# A minibinder for an SRPBCC domain-containing protein

The target was an SRPBCC domain-containing protein from Klugiella sp. YN-L-19.

Target sequence: MTVTAFDKDVDSLTLTFVVELPIGMERAWQFWADPRTLERWWGPPSWPATVTQHDFVPGGSTRYFMTGPDGDTSHGWWTITELEPPRLLAFEDGFSDVDGTPIAEMPTTRARVTFEPLEAGTRMTIASTCASREQFDQLIHMGVEEGMTQALSQLDALIDEEVAREE

Starting binder: DEDEAEEELEERIEFLEELAEKLYKRFARRRRRSGEDVEAEYKVLKALVHELVKELKARSEQGEGIGEVFFQAIVAILNAFQ

In silico complex, binder last:
Amino acid sequence: MTVTAFDKDVDSLTLTFVVELPIGMERAWQFWADPRTLERWWGPPSWPATVTQHDFVPGGSTRYFMTGPDGDTSHGWWTITELEPPRLLAFEDGFSDVDGTPIAEMPTTRARVTFEPLEAGTRMTIASTCASREQFDQLIHMGVEEGMTQALSQLDALIDEEVAREE
Amino acid sequence: DEDEAEEELEERIEFLEELAEKLYKRFARRRRRSGEDVEAEYKVLKALVHELVKELKARSEQGEGIGEVFFQAIVAILNAFQ
């Protein structure tokens, strides 16, 4: 996979990654739809994810946690807001306590993931929009650019496994 | 540059301190309704935040990236309240 663009747009409060994948849209869709695949890349390498709930339907809930090098956990939630397989996924995303209760003091985003066919693969665009400038700045300070880049780099191993199986 | 890095460090420190204070106020409100004293927990939290801020400053002074350490600090504060 190749991250071809990263954009921080202060006017729209949106962080955007553009990713080109050497696989078809149905396979790329499964990186998000299959909880056993999602957990292999969603957390950065130092904070591997475990997905405990993934009701992948409009209005459905996702629950996961990331485990740090010292054994501490960070818990997260999604609410799926829109699905048009295999070309559009939208969800709200935030932090939770261990019981899954949203932490109101932490930022939330509205994520929109789109897939477009390329001649030899798929363009995946991940756009995350914040409700306020304060939340936008908080995510940047938290290192979301670095964390998401590291998470996306883990897709290469998944892609290599799929390509090897198809031969 | 140094001025930009110093400003970013200060904003991150403010974030940690404000997060800890907001979470403590919510925690303390619930405990006062049940008649429990929370002063010991406040002292522990303040000491934790102090050590986390000290680590951020030390790493910044060495010219190192502080994003991972900052995220770890946020998680430590969140986990202090379960």

All structures and outcomes here were computed rather than measured, so real binding may differ.

## Contacts along the binder's helices 1 and 3

With L19K and E68I adopted, the target was predicted to be held far more weakly. In the binder, Leu19 on helix 1 had rested against the target's Met106, and Glu68 on helix 3 had hydrogen-bonded to its Trp47. The variant put charge at a nonpolar contact and removed a hydrogen-bond acceptor; either might explain why no reliable pose emerged.

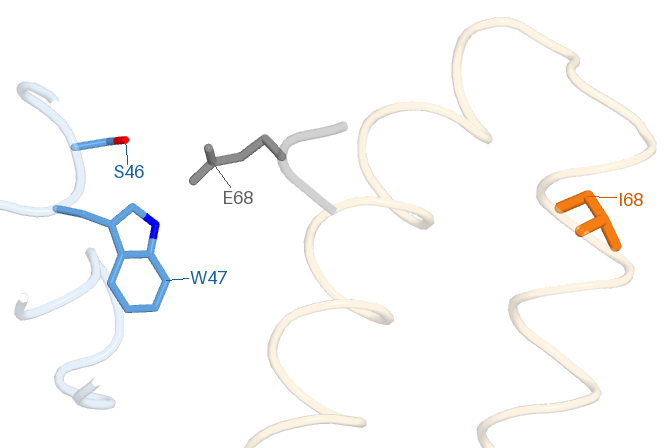
E68I near the target's Ser46 and Trp47, overlaid on the earlier pose, with the old side chain gray, the new one orange and target residues blue. Only one of the repeated predictions is pictured each time, with dashes for its possible hydrogen bonds; the text counts only contacts that most of the models share.

With L23H installed on helix 1, the binder was predicted to be superior, and it became the current lead. Leu23 had touched the target's Glu105, whereas histidine made no lasting contact. Elsewhere, the binder's Val75 gained the target's Asp72 and Ser74, and its Asn79 also reached Asp72, although the Leu19–Met106 and Glu68–Trp47 contacts lapsed. The benefit may have come indirectly, through a reseating of helix 3.

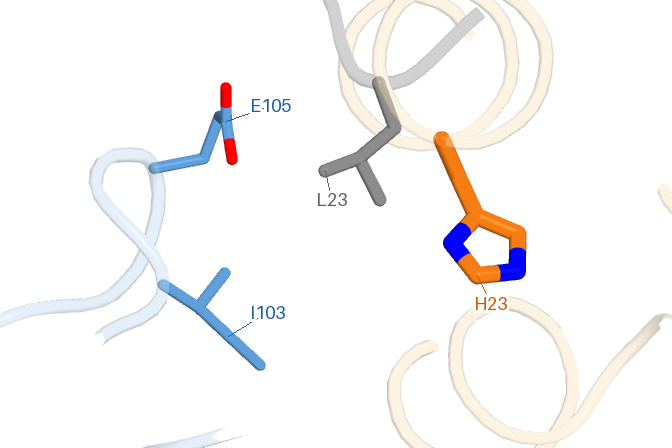
L23H beside the target's Ile103 and Glu105.

The K22R, G67S variant was classed as strongly affinity-reducing in the prediction. The binder's Lys22 had lain against the target's Glu105, and its Gly67, on helix 3, had grazed the target's His141, Met142 and Gly143. No dependable pose remained, and the old contacts did not explain why such modest changes cost so much.

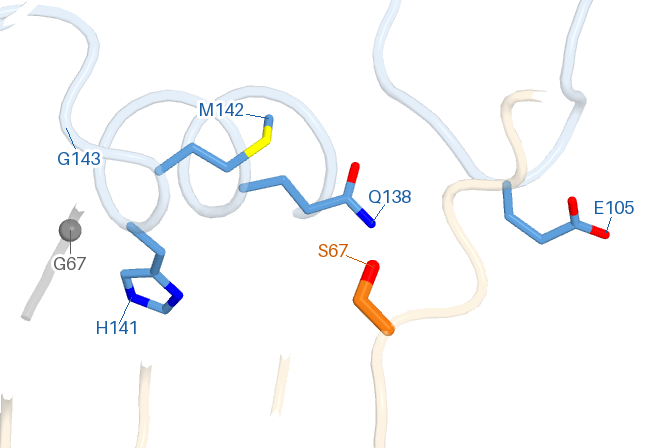
G67S, overlaid on the earlier pose, with the target's Glu105, Gln138, His141, Met142 and Gly143.

Adopting F71Y and L78Y was expected to loosen the hold on the target greatly. On helix 3, Phe71 had nestled among the target's Trp47, Met66, Phe95 and Met142, while Leu78 met its Ile103. The variant could not be placed with confidence. Nonpolar surroundings offer a hydroxyl few partners, and tyrosine is bulkier than leucine, so either mutation could have been responsible.

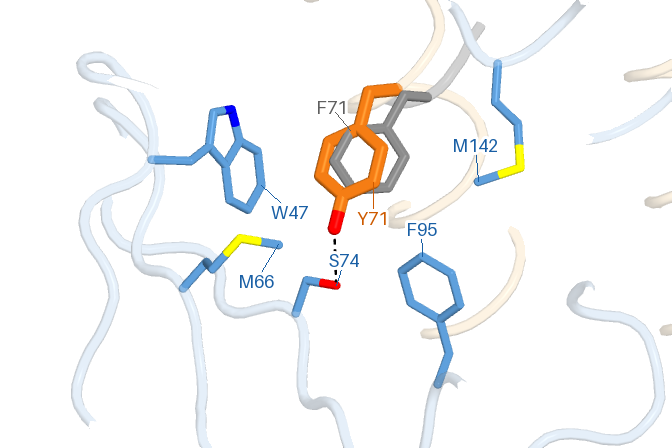
F71Y among the target's Trp47, Met66, Ser74, Phe95 and Met142.

## Around the target's His141

Carrying K22I and G67H, the binder was modelled as roughly equivalent, and the current lead stayed. Ile22 still touched the target's Glu105. His67 reached further than glycine, contacting the target's His141 and Gly143 and hydrogen-bonding to its Glu146 and Ile140 backbone. Losses may have offset this: the binder's Arg12 and Glu68 gave up hydrogen bonds to the target's His141 backbone and Ser46, respectively.

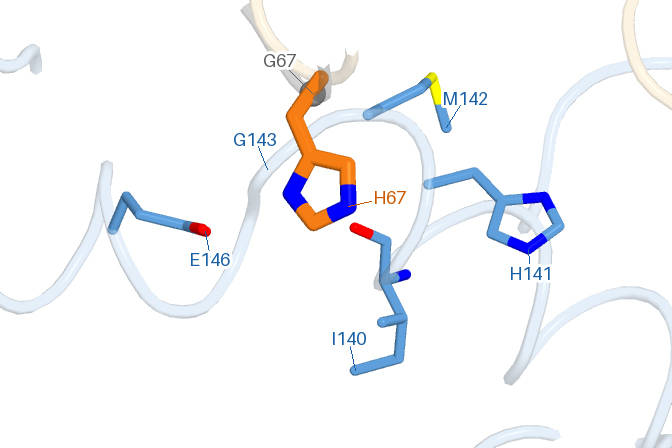
G67H with the target's Ile140, His141, Met142, Gly143 and Glu146.

F70Q with Q72H fell among the variants predicted to reduce affinity sharply. On helix 3, Phe70 had covered the target's His141 and Met142, while Gln72 only brushed its Trp47 and Pro69. No credible pose was found. Trading a well-packed ring for a polar amide seemed the likelier cause, though the pairing left that unproven.

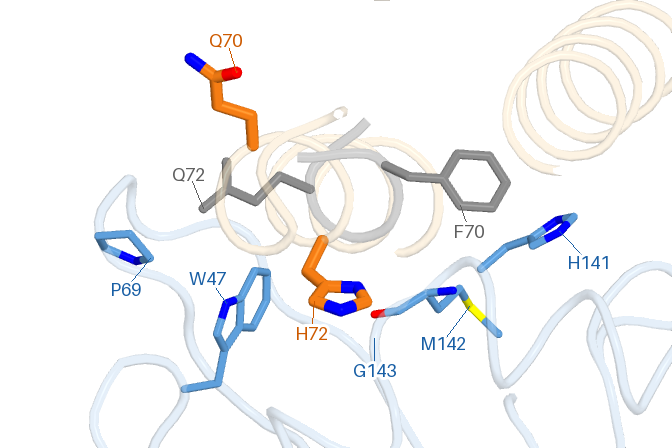
Q72H and F70Q, overlaid on the earlier pose, with the target's Trp47, Pro69, His141, Met142 and Gly143.

Once R12H and E68H were introduced, the predicted grip on the target was much weaker. His12, on helix 1, still touched the target's His141 but lacked arginine's hydrogen bond to its backbone, and His68 found no stable partner in place of the target's Ser46. The same bonds had vanished harmlessly in the K22I, G67H variant, so their loss was an incomplete explanation.

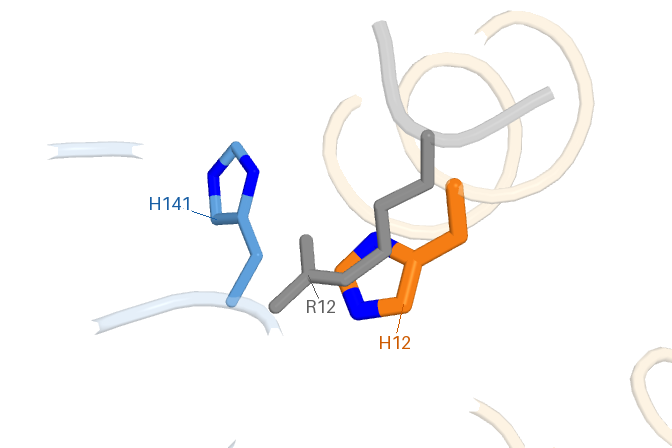
R12H beside the target's His141.

With R12Y and I74L in place, the binder was computed to be far inferior. Tyr12 also touched the target's His141 without the backbone bond. On helix 3, Ile74 had bridged the target's Met106 and Met142; leucine kept Met106 but exchanged Met142 for Phe95, and the binder's Phe70 left the target's His141. Leucine branches differently from isoleucine and may have unsettled this cluster, although tyrosine could have contributed.

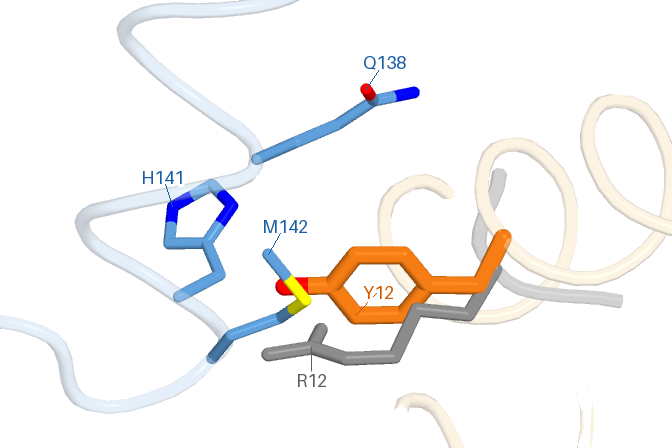
R12Y with the target's Gln138, His141 and Met142.

The prediction classed E11K with F15M, both on helix 1, as affinity-reducing. Lys11 leaned on the target's His141, which glutamate had only skimmed. Phe15 had spanned the target's Glu105 and Gln138; methionine kept Gln138 but traded Glu105 for His141. The binder's Val75 and Asn79 also slipped off the target's Asp72, suggesting that gains around His141 came at the expense of helix 3.

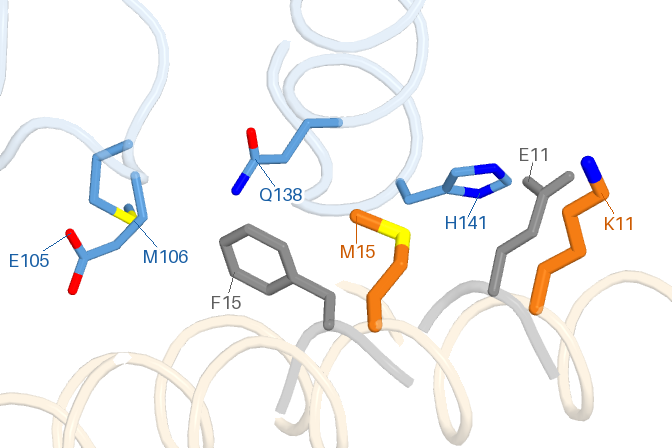
F15M and E11K with the target's Glu105, Met106, Gln138 and His141.

## The surface around the target's Phe95 and Met142

Taking on K22W and F71I was predicted to leave the target much less tightly held. No trustworthy pose survived. Shorter, branched isoleucine probably could not replace the binder's Phe71 ring between the target's Trp47, Met66, Phe95 and Met142, but bulky tryptophan replacing lysine beside the target's Glu105 was also a suspect.

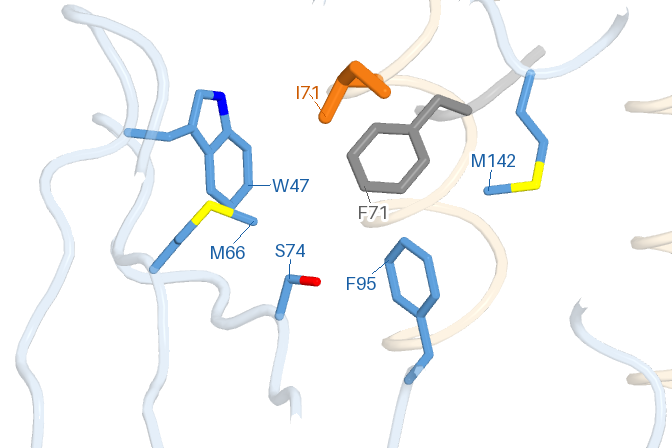
F71I among the target's Trp47, Met66, Ser74, Phe95 and Met142.

With I74R alone, the binder was expected to prove greatly inferior. Isoleucine had fitted against the target's Met106 and Met142, and arginine gave no convincing pose. This mutation could be blamed directly, most likely because a long, charged side chain is costly to bury between methionines.

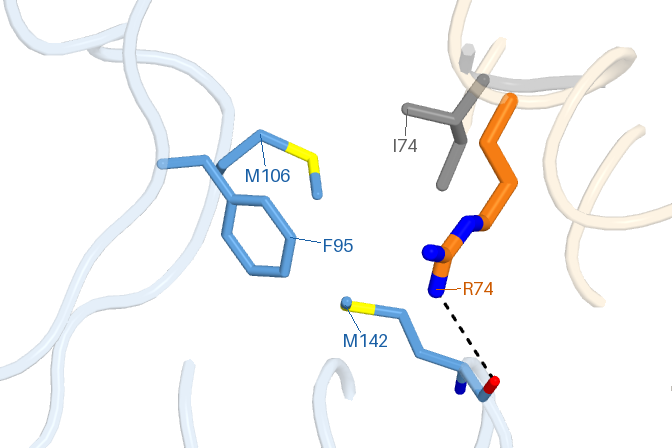
I74R with the target's Phe95, Met106 and Met142.

F15W was predicted to be an affinity-reducing mutation. The larger ring kept the target's Gln138 and reached His141 and Met142, but left Glu105. Despite a new salt bridge from the binder's Lys22 to the target's Glu134, the binder's Phe71 lost the target's Phe95 and Met142. Tryptophan may have displaced a more valuable neighbour.

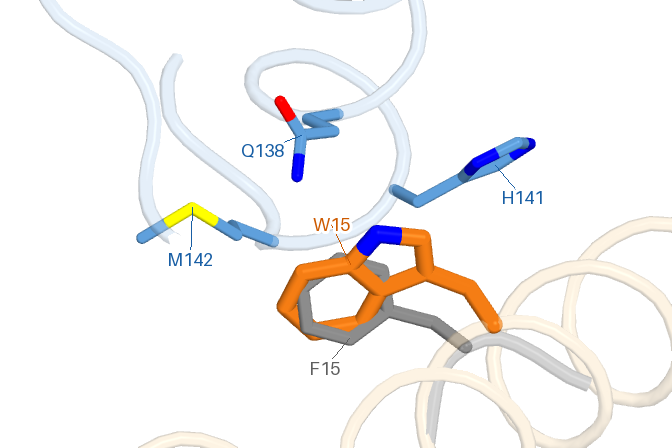
F15W with the target's Gln138, His141 and Met142, the old binder overlaid on the new pose.

## The target's Asp70 loop and the His141–Met142 patch

With R12M and Q72K adopted, the target was predicted to be held more tightly, making this the current lead. Met12 touched the target's His141 without arginine's backbone bond, showing that bond to be dispensable here. Lys72, unlike the loosely engaged glutamine, lay against the target's Trp47 and formed a salt bridge with its Asp70. Lysine's hydrocarbon stem and charged tip suit such a site, though the mutations' shares could not be separated.

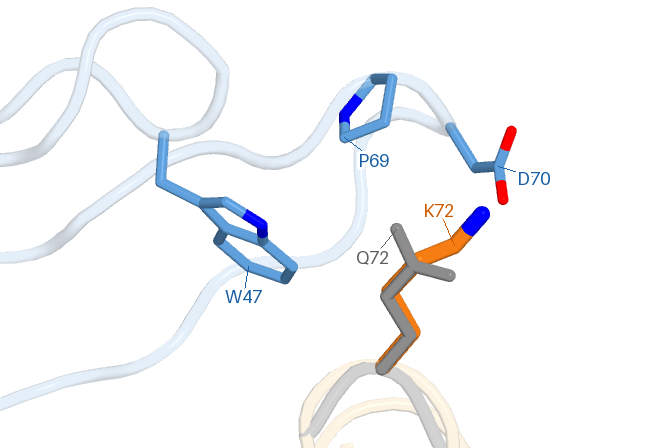
Q72K with the target's Trp47, Pro69 and Asp70.

Fitted with F70L, the binder came out inferior in the prediction. Leucine retained the target's Met142 but lost His141, and the binder's Phe71 also lost Met142. New contacts elsewhere, including the binder's Leu78 with the target's Phe95, did not compensate. Nonpolar character was apparently insufficient without the ring's breadth.

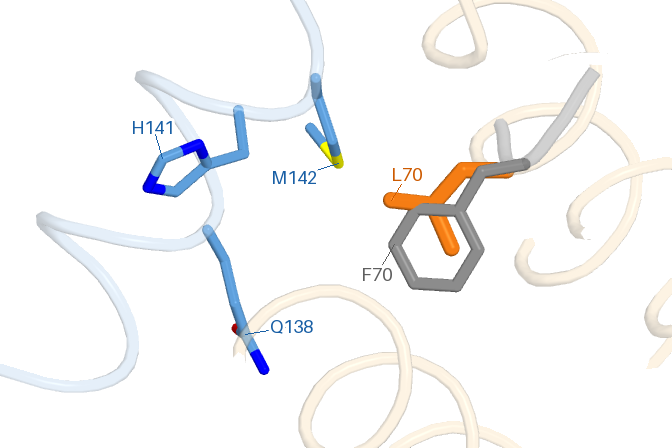
F70L with the target's Gln138, His141 and Met142.

The V44R, A76K variant was computed to be affinity-enhancing and became the current lead. Position 44, on helix 2, had no steady contact with the target before or after. On helix 3, Ala76 had scarcely reached the target's Asp72, whereas lysine formed salt bridges with Asp70 and Asp72. Charge complementarity was the natural explanation, though an indirect contribution from Arg44 remained possible.

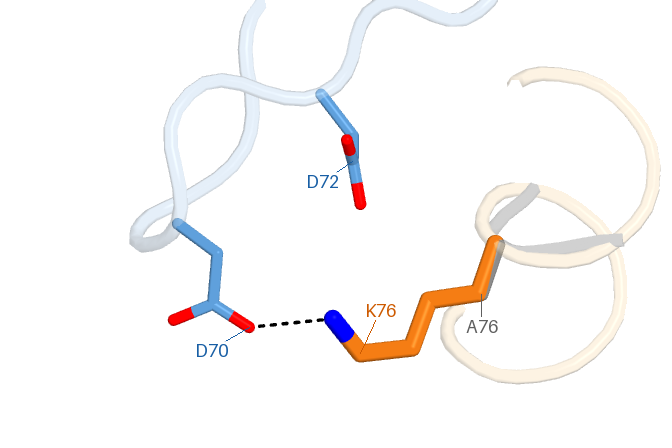
A76K with the target's Asp70 and Asp72.

## The target's Glu105 and its residues facing helix 3

Bringing in R26I and F70E was expected to weaken the hold on the target severely. On helix 1, Ile26 could not replace arginine's salt bridge with the target's Glu105. Glu70 hydrogen-bonded to the target's Gln138 and kept Met142, but lost His141. The new bond probably could not repay a lost charge pair and an acid placed against methionine.

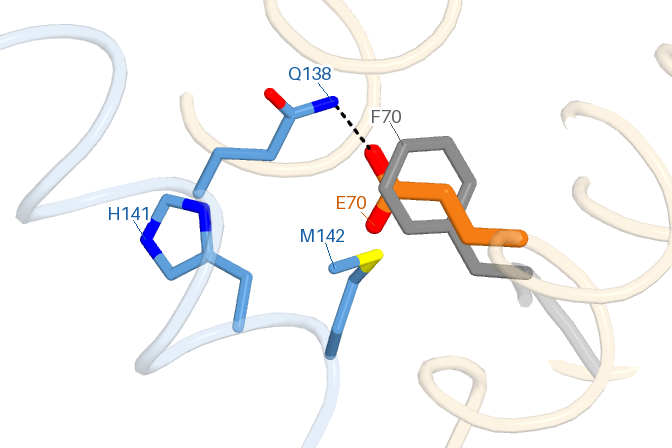
F70E with the target's Gln138, His141 and Met142.

With F27Y and G67S installed, the binder was predicted to be about equivalent, and neither was kept. Position 27, on helix 1, stayed clear of the target. Ser67 added a hydrogen bond to the target's His141 backbone, while the binder's Glu68 lost its bond to the target's Ser46. Serine's acceptability here cast suspicion on K22R in the earlier pairing, although the surrounding sequence had changed.

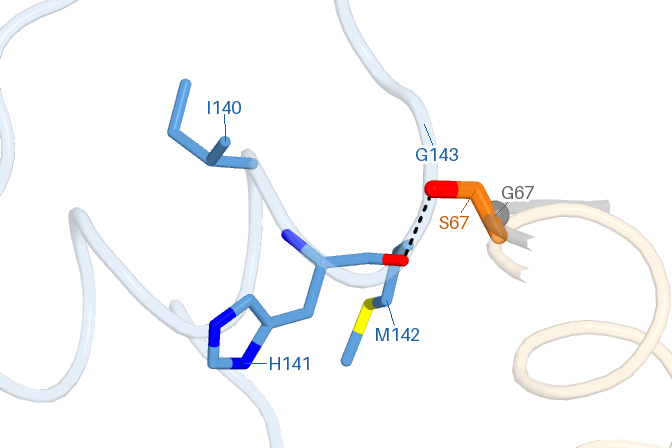
G67S with the target's Ile140, His141, Met142 and Gly143.

R26I with F71M was classed as strongly reducing predicted affinity. Ile26 touched the target's Glu105 without a salt bridge, and the binder's His23 now hydrogen-bonded to that glutamate. Met71 kept only the target's Phe95, abandoning Trp47, Met66 and Met142. A flexible chain seemed a poor substitute for the ring, though either loss could have mattered.

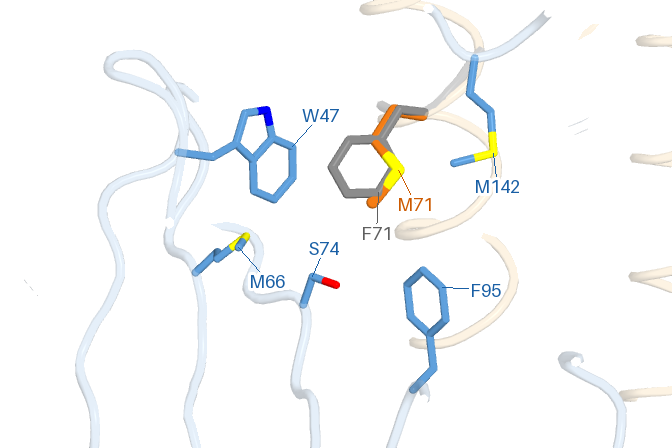
F71M among the target's Trp47, Met66, Ser74, Phe95 and Met142.

## What the target wants from a binder

The best design carried R12M, L23H, V44R, Q72K and A76K, and was predicted to bind far better than the starting binder, with a confidently modelled interface.

Final binder: DEDEAEEELEEMIEFLEELAEKHYKRFARRRRRSGEDVEAEYKRLKALVHELVKELKARSEQGEGIGEVFFKAIVKILNAFQ

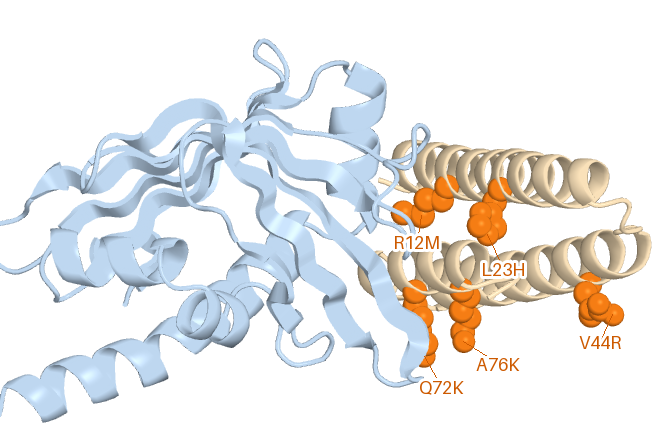
The final complex, with the target pale blue, the binder pale orange and side chains differing from the start as orange spheres.

The predictions favored a nonpolar core on the binder's helix 3: Phe70 over the target's His141 and Met142, Phe71 among its Trp47, Met66, Phe95 and Met142, and Ile74 between its Met106 and Met142, flanked by the binder's Val75 and Leu78. They also favored lysines at binder positions 72 and 76, near the target's acidic Asp70 and Asp72.

On helix 1, the preferred set was Met12 against the target's His141, phenylalanine rather than tryptophan at 15, histidine rather than leucine at 23, and Arg26 paired with the target's Glu105. Binder position 67 tolerated serine or histidine without a net gain.

Every variant altering the binder's Phe70, Phe71, Ile74 or Arg26 fared worse, although only F70L and I74R were tested alone. The predictions thus argued against adding charge or polarity to the core, shrinking its rings, or gaining peripheral contacts at the cost of its packing.